Side-chain changes in a minibinder against a Chroococcales nucleotidyltransferase

The starting design is a 91-residue helical minibinder that lies against a nucleotidyltransferase from Chroococcales, mainly through its second and fourth helices.

Target sequence: MRKDGERVQDIQEAILRIEKYSIRGKNVFLQDELIQTWILHHLQIIGEASRAMSEDFVNSHPEIEWLDIADFRNVIVHEYFQKTL

Starting binder: SNILRRLIRIIKSGSFLYPIAAYIIAAIKGKKGKKAKEKDIESAVKEFNSLLEEEEENDEVEDDEDMVIALLKAMSKFIKRQKKKAAKANQ

Folding the sequences together gives this model.
């Protein structure tokens, strides 16, 4: 039973959900705030799954900036958020 | 496997990478109250795709976990580079 494997699966599923609406093209993404919000939400899910990785898994991938990925959504919302995001 | 390689190509097609790059660039430029320009986003997508291709080759991706790890490595490098660009633009 691998809890890190479950977190990787969560990330993969969030990626597929982002793709579901991003496949409609960049113009749709740029003009549709609901699609933007959906994508931002799933980026947050990627960040939370990354934060939940075991210490051993994190240490085996030191080239990954785990804190930046985990804090990704908060960086967007907190530092740069306009009501349009 | 062939299925995994198809997933990698779909991810690299730009339809997936564009929203990620757009949000990162918009977040960084939002400090100045400016929206990201389409040209900046498209340049960022090309940079992100190049980073992902490099990580895919270096990691010898064989399964979905390897692909997720390669993507996270590319995201880490991309975020670090964009933060450096933003910090220098403010100096």
């Amino acid at each position: 039973m691998r809890k890190d494997g479950e977190r990787v699966q969560d990330i993969q599923e969030a990626i597929l959900r982002i793709e579901k609406y991003s496949i409609r093209g960049k113009n749709v993404f740029l003009q549709d705030e609901l699609i933007q919000t959906w994508i931002l939400h799933h980026l947050q899910i990627i960040g939370e799954a990354s934060r939940a990785m075991s210490e051993d898994f994190v240490n085996s991938h030191p080239e990954i900036e785990w804190l930046d990925i985990a804090d990704f959504r908060n960086v967007i919302v907190h530092e740069y958020f306009q009501k349009t995001l | 496997s062939n299925i995994l390689r198809r997933l990698i190509r779909i991810i690299k097609s730009g339809s997936f990478l564009y929203p990620i790059a757009a949000y990162i660039i918009a977040a960084i430029k939002g400090k100045k109250g400016k929206k990201a320009k389409e040209k900046d986003i498209e340049s960022a997508v090309k940079e992100f795709n190049s980073l992902l291709e490099e990580e895919e080759e270096n990691d010898e991706v064989e399964d979905d976990e390897d692909m997720v790890i390669a993507l996270l490595k590319a995201m880490s490098k991309f975020i670090k580079r964009q933060k450096k660009k933003a910090a220098k633009a403010n100096q």

Binder helix 2 rests on target residues including Phe29, Ile39 and Leu43. Helix 4 runs from the target's Val8 and Ile11 to its stretch between Glu63 and Asp68. Helix 1 touches target Ile15 and Glu19, while helix 3 forms salt bridges with target Lys26. All structures and substitution effects here are computed, not measured. Each variant is built on the current lead and compared with it.

We begin with Ala27Met in binder helix 2, where alanine makes no steady target contact. With this substitution, the prediction is much tighter binding. Methionine reaches target Phe72 and Val77, and binder Met75 also gains Phe72. The longer nonpolar chain probably fills space that alanine leaves empty. This variant becomes the current lead.

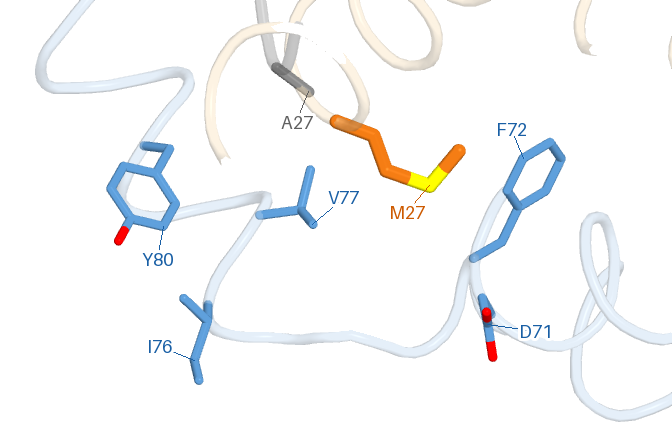
Ala27Met near target Phe72, Ile76 and Val77, with the old side chain gray, the new one orange and target residues blue. Here and below, any dashes link polar atoms that lie close in one sampled model; the text goes by what most predictions agree on, which may be fewer bonds.

Asp64Pro and Ser76Gly come together in helix 4. Asp64 hydrogen-bonds to target Gln12, while Ser76 touches target Ile64 and hydrogen-bonds to the Glu65 backbone. The pair is predicted to enhance affinity. Both new residues only graze the target, but binder Leu72 gains target Ile11. The helix may settle more comfortably, though neither substitution can be credited alone. Both are carried forward.

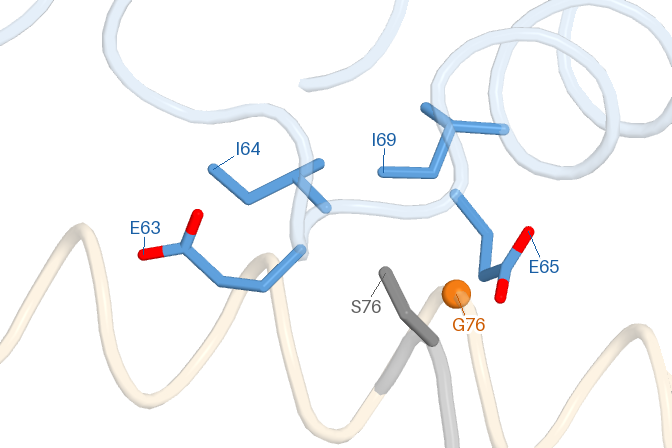
Ser76Gly beside target Glu63, Ile64, Glu65 and Ile69.

Next in helix 4 are Lys77Tyr and Lys83Asn. Lys77 skims target Glu63 and Glu65, and Lys83 forms salt bridges with target Asp68 and Asp71. The substitutions spare predicted affinity. Both new side chains make little contact, and the bridges disappear. Exposed charge pairs compete with water, which may explain their small contribution. The lead stays.

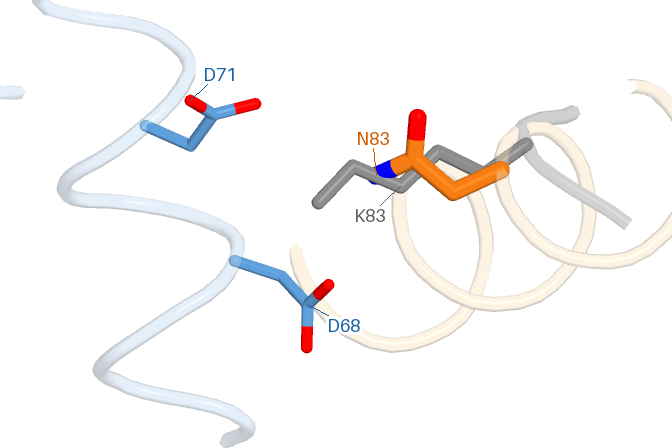
Lys83Asn with target Asp68 and Asp71.

Pro19Val and Ile79Lys alter helices 2 and 4. Pro19 sits against target Phe29 and Ile39, and Ile79 against target Asp68, Ile69 and Phe72. The variant is predicted to be strongly affinity-lowering and is dropped. Valine keeps proline's partners, while lysine pairs with Asp68 but loses Ile69 and Phe72. Lost nonpolar packing is a plausible cause, although replacing the rigid proline could also matter.

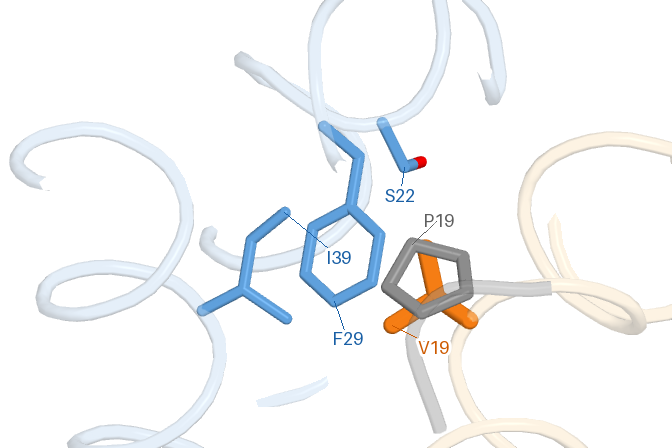
Pro19Val among target Ser22, Phe29 and Ile39.

Ile10Leu and Val68Leu follow. Ile10, in helix 1, touches target Glu19; Val68, in helix 4, meets target Val8, Ile11 and Gln12. I read the prediction as a large loss for binding, so neither is kept. Leu10 retains Glu19, but Leu68 holds only Ile11. Compact valine may fit this spot better, though the two effects cannot be separated.

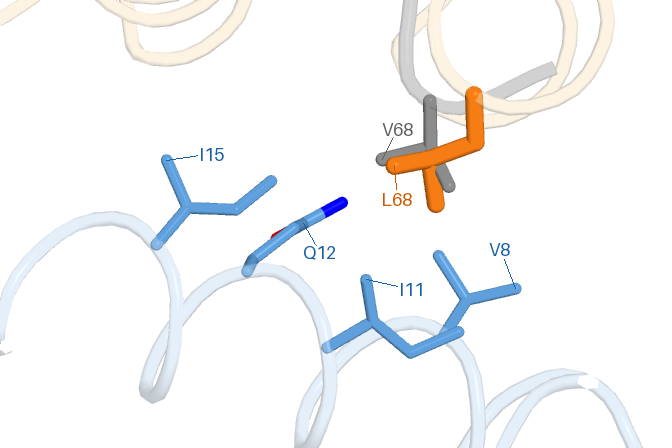
Val68Leu with target Val8, Ile11, Gln12 and Ile15.

Ile11Leu in helix 1 and Leu71Phe in helix 4 replace two binder residues that both lean on target Ile15. For this variant, predicted binding improves. Both replacements still touch Ile15, and no new partner appears to explain the gain. Together they may enclose that side chain more snugly. The pair joins the current lead.

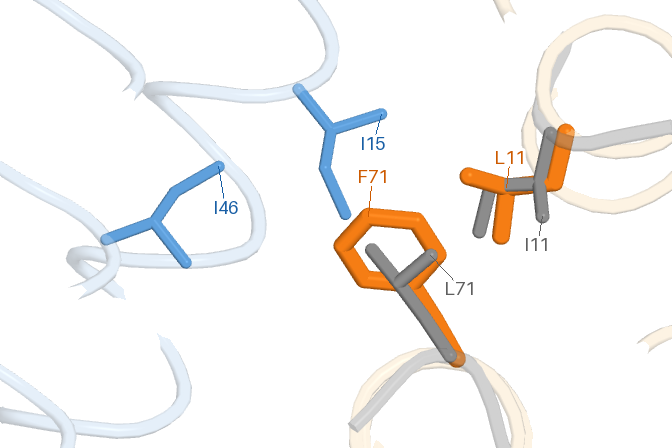
Leu71Phe and Ile11Leu near target Ile15 and Ile46.

Arg6Leu and Leu72Val involve the same two helices. Arg6 lies on target Leu16, and Leu72 on target Ile11, Ile64 and Ile69. If we introduce both, we expect steady binding. Leu6 hardly reaches Leu16, and Val72 gives up Ile69, which binder Met75 picks up, perhaps in compensation. The lead is unchanged.

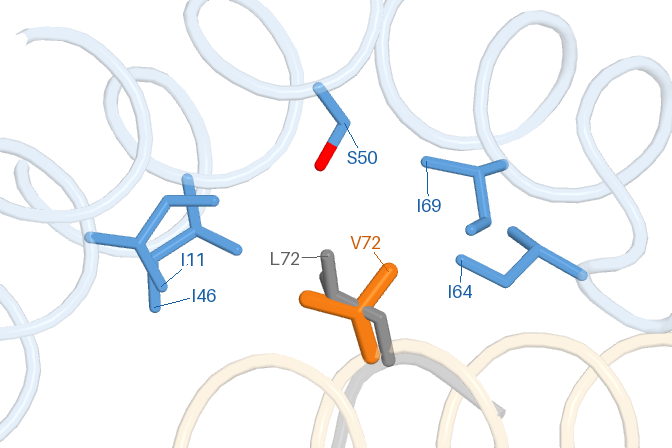
Leu72Val among target Ile11, Ile64 and Ile69.

Phe71Ser and Ile79Gln both lie in helix 4, where Phe71 covers target Ile15 and Ile79 meets target Asp68, Ile69 and Phe72. The pair is predicted to reduce affinity sharply and is discarded. Serine scarcely reaches Ile15, glutamine loses Ile69, and the binder shifts on the target. Polar side chains probably cover these oily patches poorly.

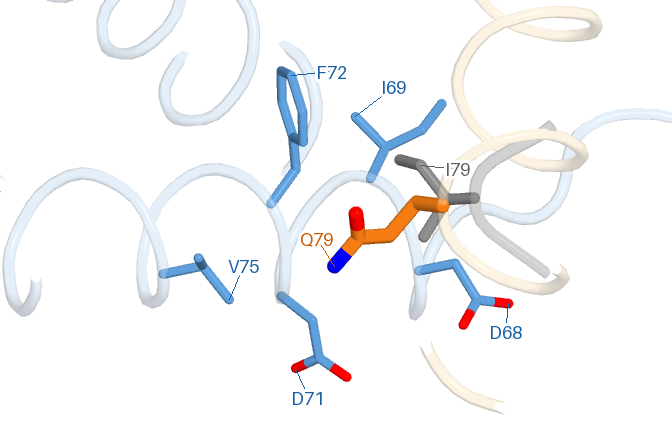
Ile79Gln with target Asp68, Ile69 and Phe72.

Ile20Leu changes a helix 2 residue resting on target Leu43. This substitution severely compromises predicted affinity and is not kept. Leucine still touches Leu43, so the contacts offer little explanation. Isoleucine branches closer to the backbone than leucine does, and the site may depend on that shape.

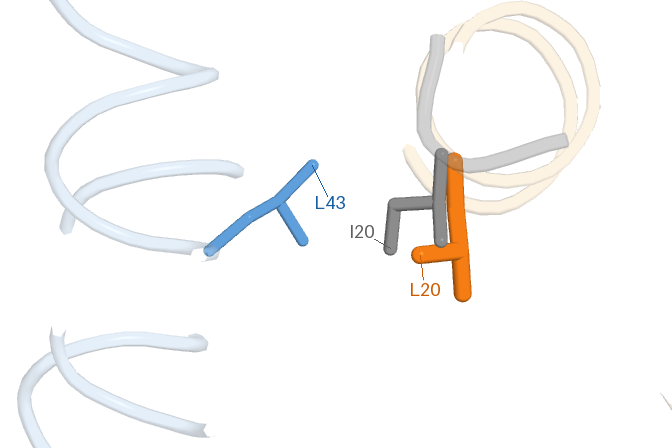
Ile20Leu against target Leu43.

Ile3Thr sits early in helix 1, where isoleucine just brushes target Gln12. The variant is predicted to be affinity-preserving. Threonine is equally aloof from Gln12, suggesting that this edge position contributes little. The lead keeps isoleucine.

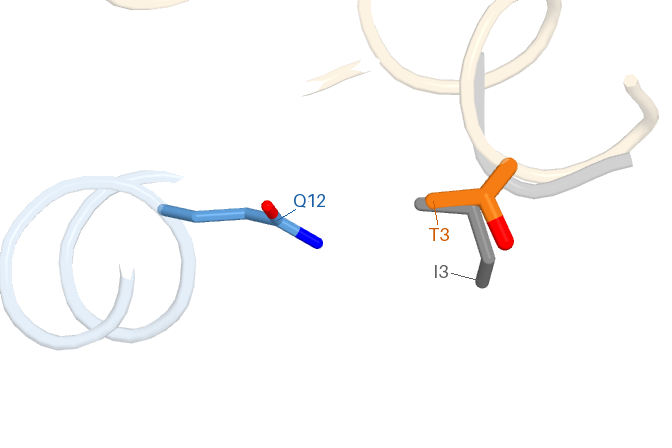
Ile3Thr near target Gln12.

Tyr23Val changes a helix 2 residue that contacts target Phe29, Ile39, Leu40 and Leu43 and hydrogen-bonds to the Gln36 backbone. I take the computed result as a non-event for binding. Valine loses Ile39 and the hydrogen bond, while binder Ile20 and Ala22 gain target Ile18 and Phe29, respectively. Neighbors apparently make up for the smaller side chain. The lead retains tyrosine.

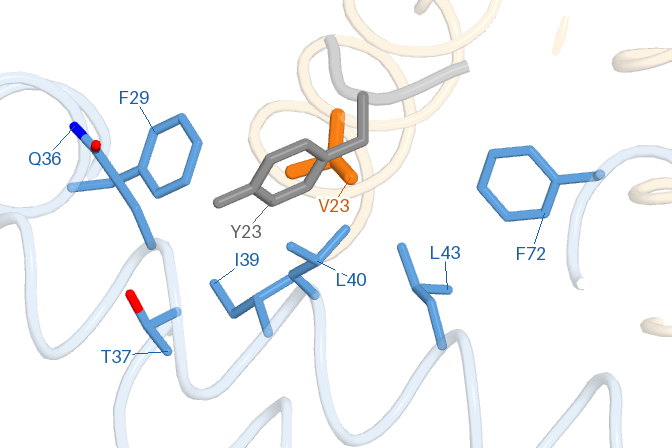
Tyr23Val among target Phe29, Gln36, Ile39, Leu40 and Leu43.

Glu65Thr and Ile79Gly return to helix 4. Glu65 touches target Val8, and Ile79 spans target Asp68, Ile69 and Phe72. Here predicted binding deteriorates greatly, and the variant is dropped. Threonine barely meets Val8, and glycine only grazes Phe72. Every replacement of Ile79 has shed nonpolar contact and fared badly, pointing to this position, although each came with another substitution.

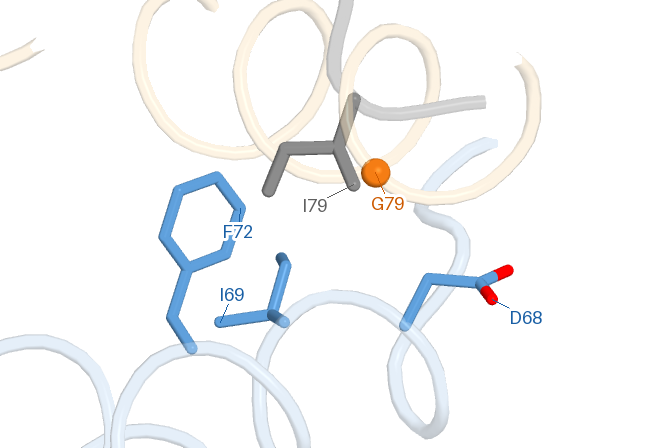
Ile79Gly with target Asp68, Ile69 and Phe72.

Ala26Gln lengthens a helix 2 residue with no stable target contact. With it, we expect binding to hold steady. Glutamine reaches Leu85, the target's last residue, but touching a potentially mobile chain end probably adds little. The lead stays.

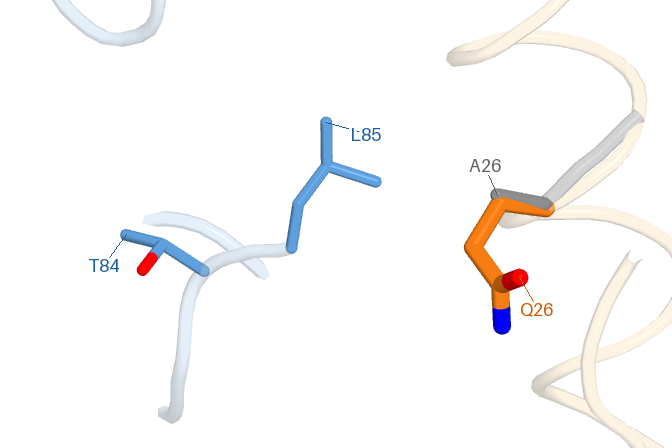
Ala26Gln near target Thr84 and Leu85.

Pro19Tyr and Glu38Tyr alter helices 2 and 3. Pro19 contacts target Phe29 and Ile39, and Glu38 forms a salt bridge with target Lys26. The pair is predicted to weaken affinity greatly and is set aside. Tyr19 adds target Ser22, Tyr38 trades the bridge for a hydrogen bond, and binder Tyr18 loses target Leu30. Both variants lacking Pro19 fare badly, hinting that its ring suits this site, though the lost bridge may contribute here.

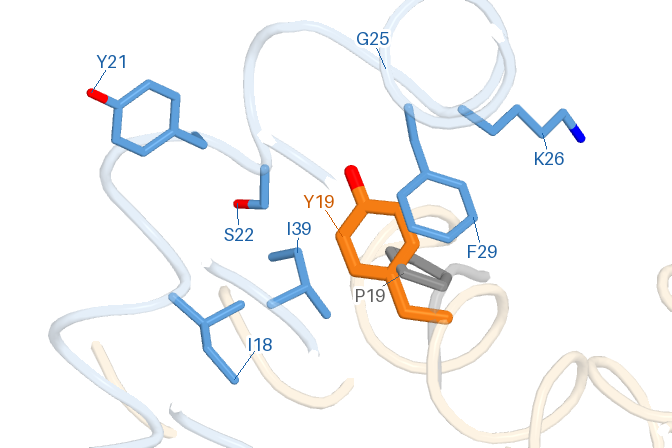
Pro19Tyr among target Ser22, Lys26, Phe29 and Ile39.

Lys80Asn changes a helix 4 residue that touches target Asp68 and forms a salt bridge with target Glu65. The substitution leaves predicted affinity intact. Asparagine hydrogen-bonds to Asp68 instead, so a neutral polar group seems sufficient. The lead is unchanged.

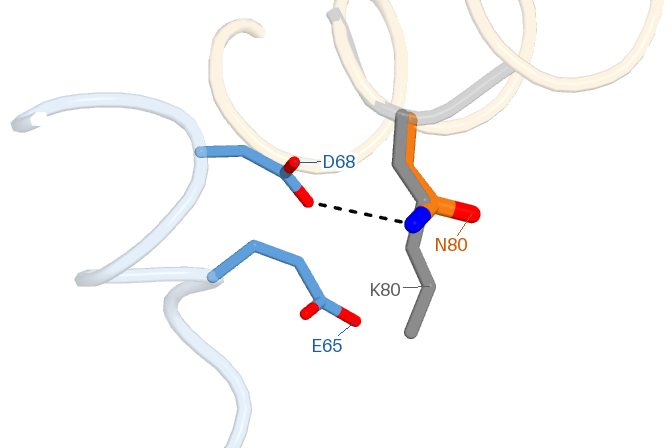
Lys80Asn with target Glu65 and Asp68.

Tyr23Leu and Glu38Asp revisit the tyrosine on the target patch around Phe29 and the glutamate paired with target Lys26. The variant is predicted to be affinity-preserving and does not replace the lead. Leucine keeps tyrosine's nonpolar partners and adds target Leu85, while aspartate maintains the salt bridge. Again, tyrosine's hydrogen bond looks dispensable.

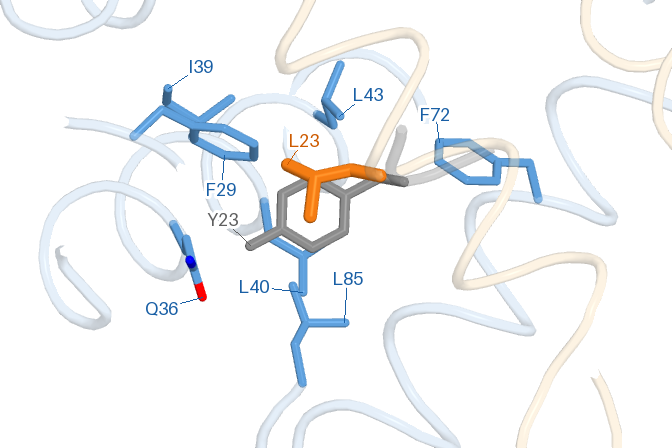
Tyr23Leu among target Phe29, Ile39, Leu40, Leu43 and Leu85.

The best design overall carries Ile11Leu, Ala27Met, Asp64Pro, Leu71Phe and Ser76Gly. It has a confidently modelled interface and is predicted to bind far better than the start.

Final binder: SNILRRLIRILKSGSFLYPIAAYIIAMIKGKKGKKAKEKDIESAVKEFNSLLEEEEENDEVEDPEDMVIAFLKAMGKFIKRQKKKAAKANQ

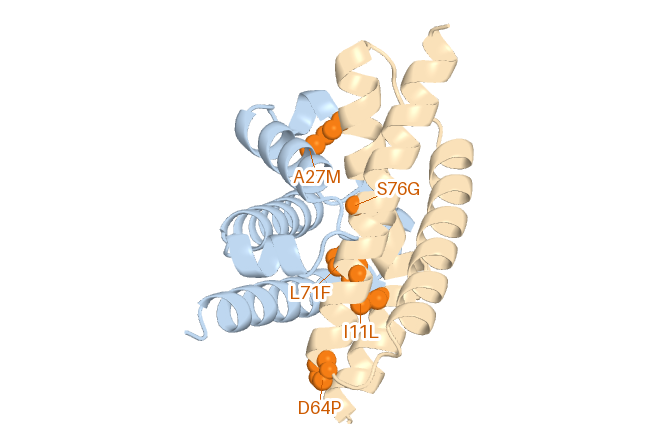
The final complex, with the target pale blue, the binder pale orange and side chains that differ from the start as orange spheres.

The predictions favor well-fitted nonpolar packing on this target. The clearest cases are methionine at binder position 27, which finishes against target Leu40, Val75 and Ile76, and isoleucine at 20, against target Leu43. Paired substitutions also support Leu11 and Phe71 around target Ile15, Pro19 against target Phe29 and Ile39, Val68 beside target Val8, and Ile79 on target Ile69 and Phe72. Pro64 and Gly76 are favored as a pair.

Binder position 23 accepts several nonpolar shapes, and the salt bridges from 80 and 83 each appear optional. An acid at 38 facing target Lys26 is the cautious choice. The predictions argue against polar residues at 71 or 79, glycine at 79, replacing Pro19, and assuming that leucine can stand in for isoleucine or valine at a closely packed site.